Biochemist: The target is a DUF3168 domain-containing protein from Hyphomicrobiales.

Target sequence: MADPVFELQGAIITRLRATPAVTALVPAERIRDIPNATWTNVDYISVGPSNFMPDDYDCVDGGEVMIQFDCWSVTGLATVRAIADALRVATRDWVPALATNRVVSFSHWRTDYIRNPPINQASVRFTAIIDAI

Starting minibinder: SEEYREFIRFLEQSYEFLEVLREEQAGNPEIAEFTEAVMRVVEKQLARKDGGYNLPQRYEKIVRILDHLLRVVRAQ

A model of the two together, with the target as the first chain:
């Protein structure tokens, strides 16, 4: 099986880019793993930290993934909150389809709002349980 | 132990529920496939020979998996 974290990251990016409520706030080209270094005065979504925790003696042959998406806005806290909420809603009640891994659980875990002047940040974290085929 | 027997009964009841759900979702291949993936998790748990090892963690994870499946189904 390929890296489940990387596959999950790609599935989420694809979902967000295909969701009008999200792209109305952040254009699809500004939803990506690594942000453009010239994005100093625009709103965007980038991929943050992730981890994989193997599942010993448990229900799956695989493990649990945590993955963070970062929402950024210089406009204000209300804007970054709207972006984070759109992310959460876009991915709610959804089962990601991965190329070589099987997701058996996926959900929003936590959102943190971070004051980091001059930019506002929301850290949106998801958790998934991955089973090997 | 009594806790282990209760867990096995929970898994058996969950599997029976999933069989019904898969049949109800036959017209939605994506959901039926997802239901089968969850059924395989429950089958692996039923096939284990290790008794009550890590029972709370196993319980919690199965409940998370079932809860997510139910939310996906209800969103259809």
């Amino acid at each position: 099986m390929a890296d489940p974290v990387f596959e999950l990251q790609g599935a989420i990016i694809t979902r967000l880019r295909a969701t009008p409520a999200v792209t109305a706030l952040v254009p699809a080209e500004r939803i990506r793993d690594i942000p453009n270094a010239t994005w100093t005065n625009v709103d965007y979504i980038s991929v943050g930290p992730s981890n994989f925790m193997p599942d010993d003696y448990d229900c799956v042959d695989g493990g649990e993934v945590m993955i963070q998406f970062d929402c950024w806005s210089v406009t204000g806290l209300a804007t970054v909150r709207a972006i984070a909420d759109a992310l959460r809603v876009a991915t709610r009640d959804w089962v990601p389809a991965l190329a070589t891994n099987r997701v058996v659980s996926f959900s929003h875990w936590r959102t943190d709002y971070i004051r980091n002047p001059p930019i506002n940040q929301a850290s949106v974290r998801f958790t998934a349980i991955i089973d090997a085929i | 132990s009594e806790e282990y027997r209760e867990f096995i009964r929970f898994l058996e009841q969950s599997y029976e529920f999933l069989e019904v759900l898969r049949e109800e979702q036959a017209g939605n291949p994506e959901i039926a496939e997802f239901t089968e993936a969850v059924m395989r998790v429950v089958e692996k748990q039923l096939a284990r020979k290790d008794g009550g090892y890590n029972l709370p963690q196993r319980y919690e994870k199965i409940v998370r998996i079932l809860d997510h499946l139910l939310r996906v189904v209800r969103a259809q």

Structural biologist: All structures and binding effects here are computed, with outcomes judged by a model's score rather than measured.

Biochemist: What does the first step, K61→I in the binder's third helix, do?

Structural biologist: It is expected to hurt badly. K61 forms a salt bridge with target D55 and lies against C59 and I129. The mutant has no reliable pose, perhaps because isoleucine cannot pair with that acidic loop residue.

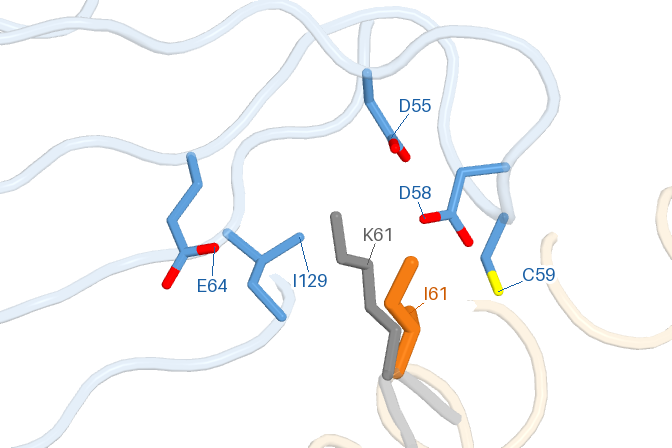
K61→I overlaid on the earlier pose near target D55, C59 and I129, with the old side chain gray, the new orange and target residues blue. In every panel, a dashed line is a polar contact in that particular model; only those that persist from model to model count as bonds in the text.

Biochemist: And R71→Y, farther along that helix?

Structural biologist: Far inferior by the score. Arginine only grazes target D93. Tyrosine rests against it, but binder V72 loses target W94. Removing a positive charge near the aspartate may contribute.

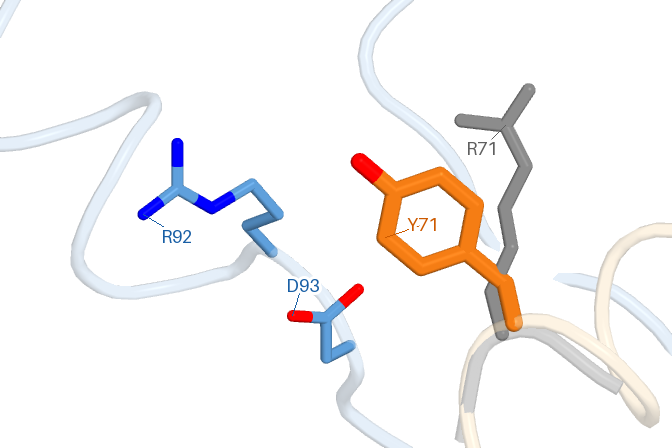
R71→Y beside target R92 and D93.

Biochemist: What about its neighbor, V72→R?

Structural biologist: That should hurt greatly. Valine sits against target D93 and W94, while the arginine variant cannot be placed with confidence. A long, charged chain may not fit there.

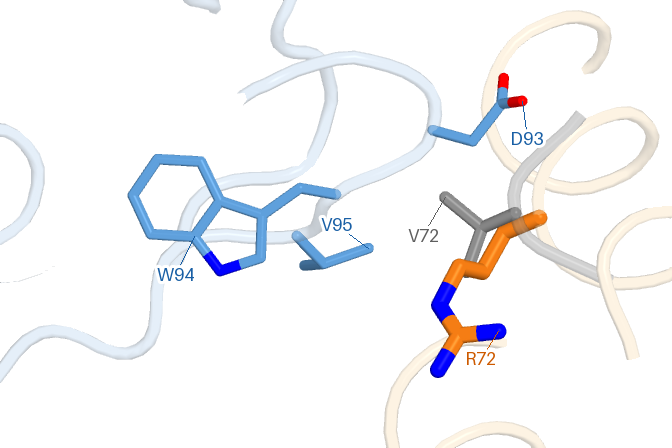
V72→R near target D93, W94 and V95.

Biochemist: How does H68→F fare?

Structural biologist: It is expected to help, and becomes the current lead. Histidine hydrogen-bonds to the backbone of target W94 and F106 and touches V95, S105 and F106. Phenylalanine gives up those bonds but keeps the packing and extends it to W94 and V104. Covering this largely nonpolar patch apparently outweighs the lost bonds and binder V72's lost contact with W94.

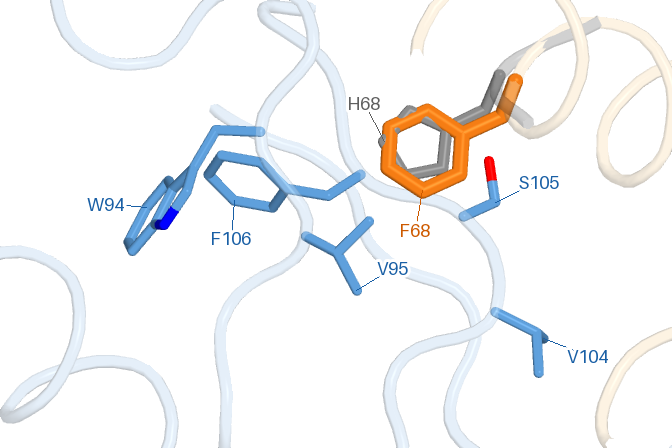
H68→F among target W94, V95, V104, S105 and F106.

Biochemist: What does K61→I do with F68 present?

Structural biologist: Again it is far inferior by the score, with no dependable pose. Here the lysine bridges both D55 and E64 on the target, which suggests its charge matters.

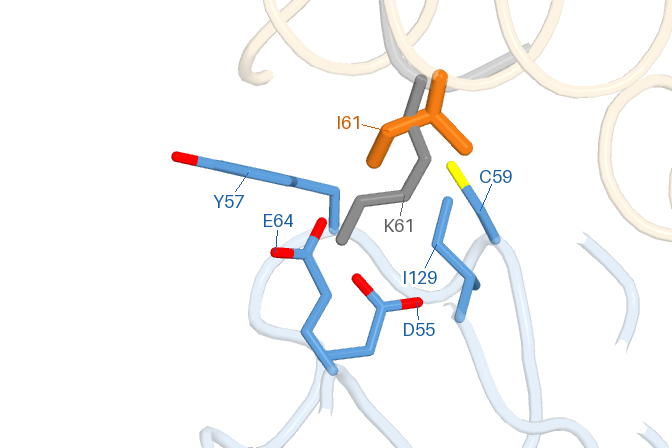
K61→I overlaid on the earlier pose near target D55, C59, E64 and I129.

Biochemist: And F34→M, in the second helix?

Structural biologist: The score is about level, so F34 stays. Phenylalanine touches target V95 and V104, methionine only V104. Elsewhere, binder E33 gains a salt bridge to target R102, while K61 loses its bridge to target E64. Gains and losses may cancel.

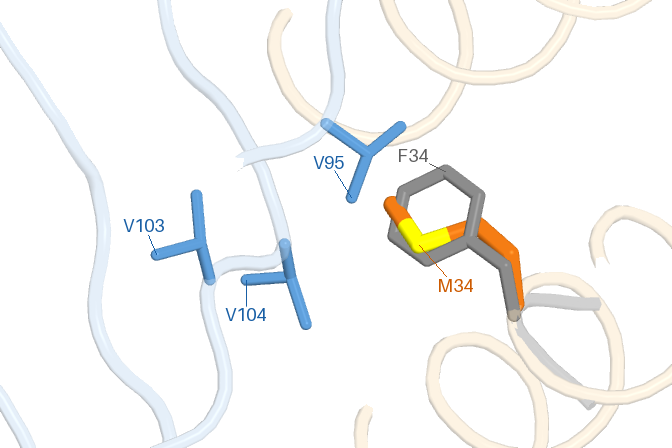
F34→M near target V95, V103 and V104.

Biochemist: What happens with F68→M?

Structural biologist: It is expected to hurt considerably. Methionine keeps most of the ring's partners but trades target V104 for D93, and binder Q45, K61 and V72 each lose a contact. A flexible chain may cover the patch less well than a flat ring.

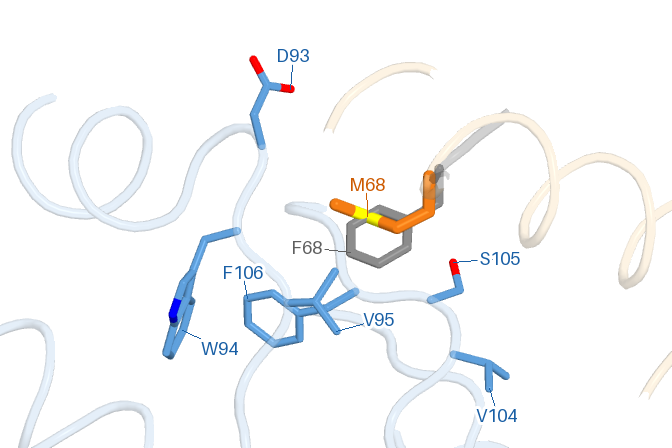
F68→M among target D93, W94, V95, V104 and F106.

Biochemist: How about I62→Y, in the third helix?

Structural biologist: It makes little difference to the score and is not kept. Isoleucine touches target C59, whereas tyrosine finds no lasting partner. That contact seems dispensable, though binder V41 and Y53 gain packing that could compensate.

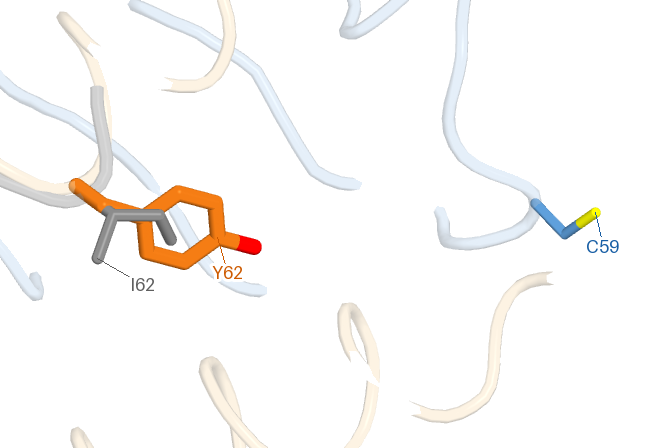
I62→Y near target C59.

Biochemist: And the binder's Q57→L?

Structural biologist: It is expected to be roughly neutral, so the current lead stands. Both side chains lie against target Y57, and a greasier one brings no evident advantage.

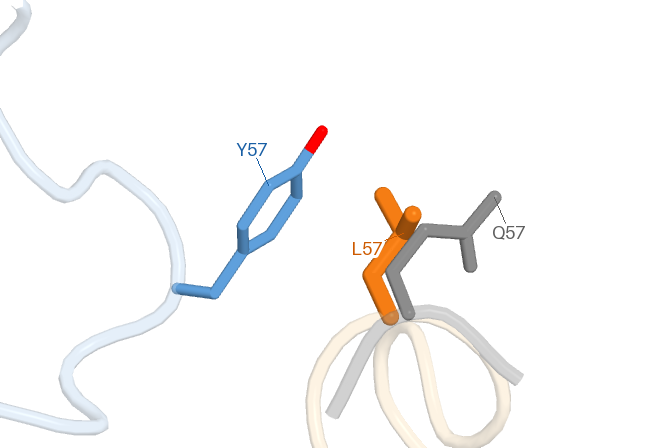
Q57→L beside target Y57.

Biochemist: What does R64→Y do?

Structural biologist: That mutation is inferior by the score. Arginine pairs with target E64 and leans on I129. Tyrosine keeps I129 and adds S105, but the salt bridge goes, and binder F68 loses target W94. The new packing probably cannot replace the charge pair.

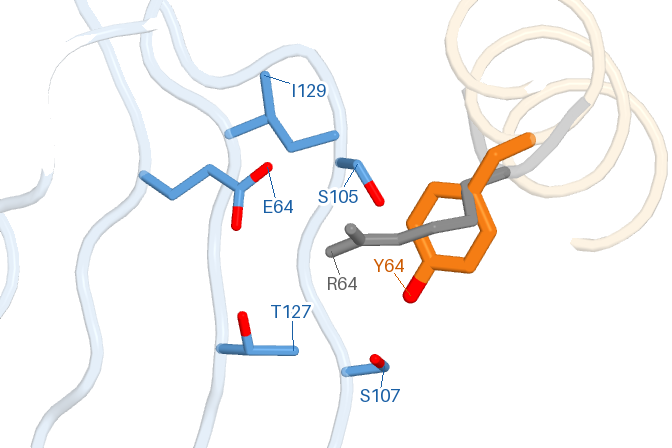
R64→Y near target E64, S105 and I129.

Biochemist: How does F34→Y compare?

Structural biologist: We expect it to hurt. Tyrosine retains target V95 and V104 and adds a hydrogen bond to the V104 backbone. However, binder F68 loses V104, and Q45 and K61 each lose a polar contact. Accommodating the hydroxyl may disturb the wider fit.

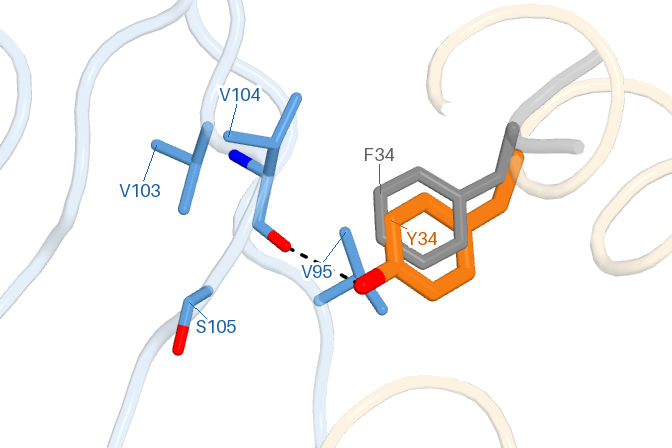
F34→Y near target V95, V103 and V104.

Biochemist: And F68→L?

Structural biologist: It is far inferior by the score. Phenylalanine spans target W94, V95 and V104 through F106, but leucine yields no trustworthy pose. Being hydrophobic is apparently not enough here.

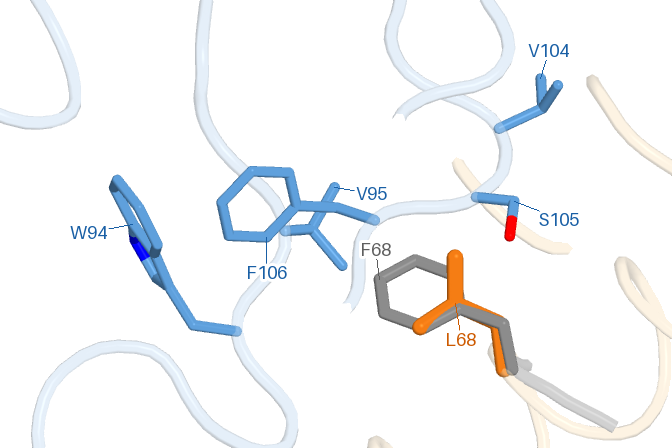
F68→L overlaid on the earlier pose near target W94, V95, V104 and F106.

Biochemist: What about F34→W?

Structural biologist: This one is expected to hurt severely. Tryptophan keeps target V95 and hydrogen-bonds to the V103 backbone, but loses V104. The double ring may be too bulky, although the contacts alone don't explain so large a drop.

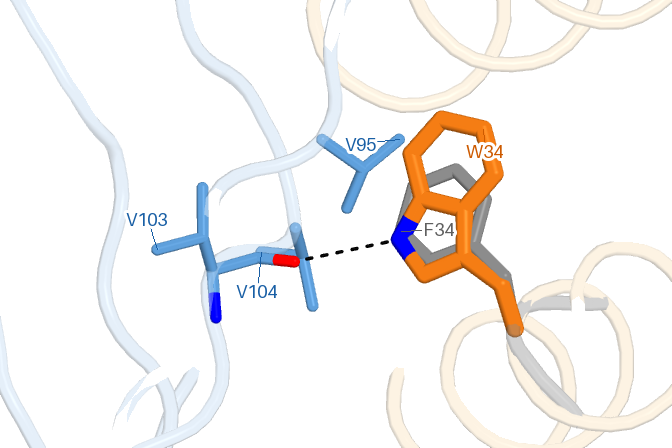
F34→W near target V95, V103 and V104.

Biochemist: How does R71→M turn out?

Structural biologist: Inferior by the score. Methionine presses on target D93, which arginine only brushes, while binder F34, F68 and V72 lose target V95, W94 and D93, respectively. As with tyrosine, closer contact here seems to come at the neighbors' expense.

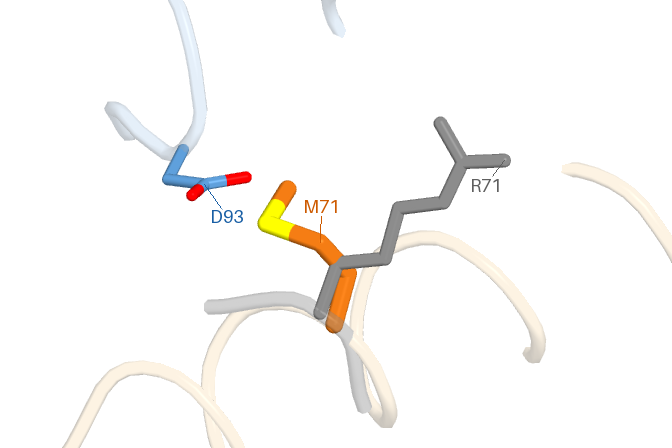
R71→M beside target D93.

Biochemist: And F34→Q?

Structural biologist: It is superior by the score and joins F68 in the current lead. Glutamine gives up target V104 but keeps V95, and hydrogen-bonds to R102 and the V103 backbone. Binder R40 no longer sits near the like-charged R102, and R48 gains a bond to the target's D58 backbone, though Q45 and K61 each lose a polar contact. Tyrosine and tryptophan also bond to this strand, so the advantage may lie in doing so with a slim side chain that engages R102 too.

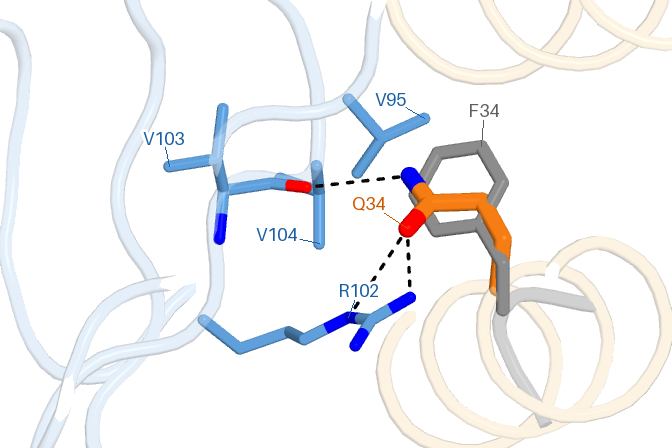
F34→Q near target V95, R102, V103 and V104.

Biochemist: What does F68→L do alongside Q34?

Structural biologist: Once more it should hurt badly, and the pose is uncertain. Q34 evidently does not make up for losing the ring's broad contact with the target.

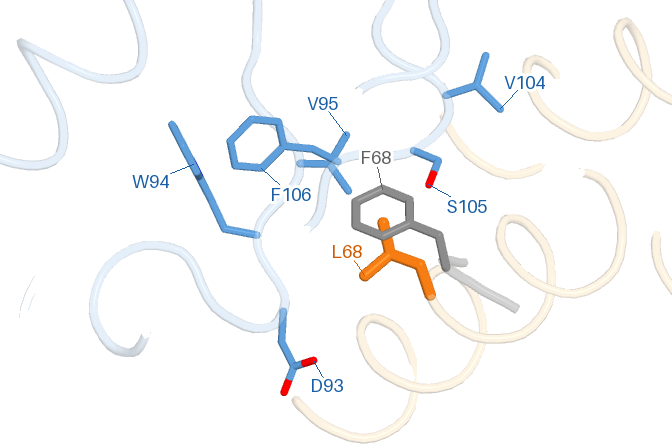
F68→L near target W94, V95, V104 and F106.

Biochemist: And F68→S?

Structural biologist: It is expected to hurt. Serine touches target S105 and hydrogen-bonds to the F106 backbone, but leaves W94, V95 and V104. That bond, which histidine also makes, may explain why the drop is milder than with leucine.

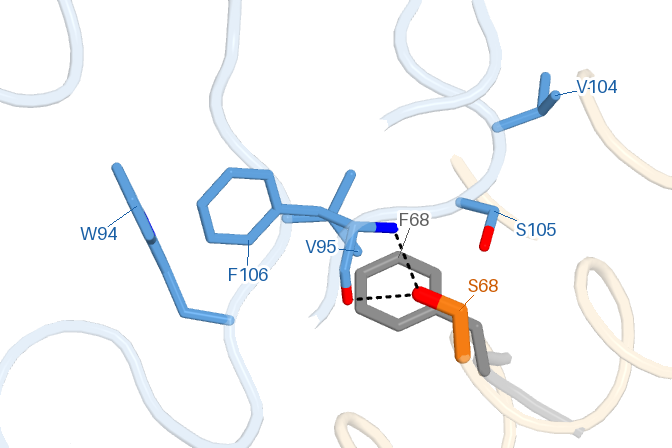
F68→S near target W94, V95, S105 and F106.

Biochemist: What comes of R71→P?

Structural biologist: It is far inferior by the score. Arginine skims target D93 and S107, proline only D93, and binder A75 loses its D93 contact. Proline probably distorts the helix, and like the other replacements it removes the positive charge.

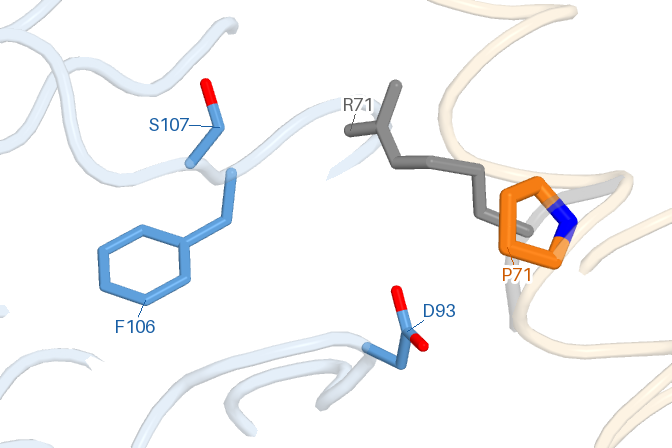
R71→P near target D93, F106 and S107.

Biochemist: Which design is best overall?

Structural biologist: The one carrying F34→Q/H68→F. It is far superior to the start by the score, and its interface is predicted with confidence.

Final sequence: SEEYREFIRFLEQSYEFLEVLREEQAGNPEIAEQTEAVMRVVEKQLARKDGGYNLPQRYEKIVRILDFLLRVVRAQ

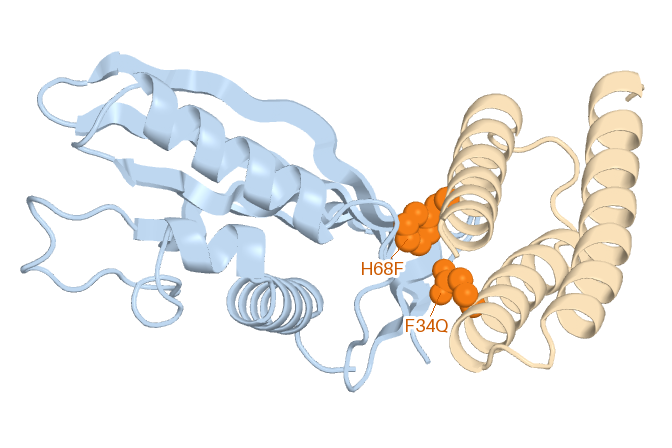
The final complex, with the target pale blue, the binder pale orange and the mutated side chains as orange spheres.

Biochemist: So what does this target want from a binder?

Structural biologist: The predictions favor phenylalanine at binder position 68, covering target W94, V95 and V104 through F106, with a compact V72 nearby. At position 34 they favor a slim polar side chain that hydrogen-bonds to target R102 and the V103 backbone. They also favor positive charges facing the target's acids: K61 with D55, R64 with E64, and R71 near D93, despite its light contact. Binder K44 pairs with target D61 and D131, I65 touches V104 and I129, and Q45 and R48 hold the loop around target D58, though no step tests those positions.

Binder positions 57 and 62 each tolerate the one mutation tried. The predictions argue against removing the charge at 61, 64 or 71, replacing the ring at 68 with methionine, leucine or serine, enlarging the ring at 34, and placing arginine at 72 or proline at 71.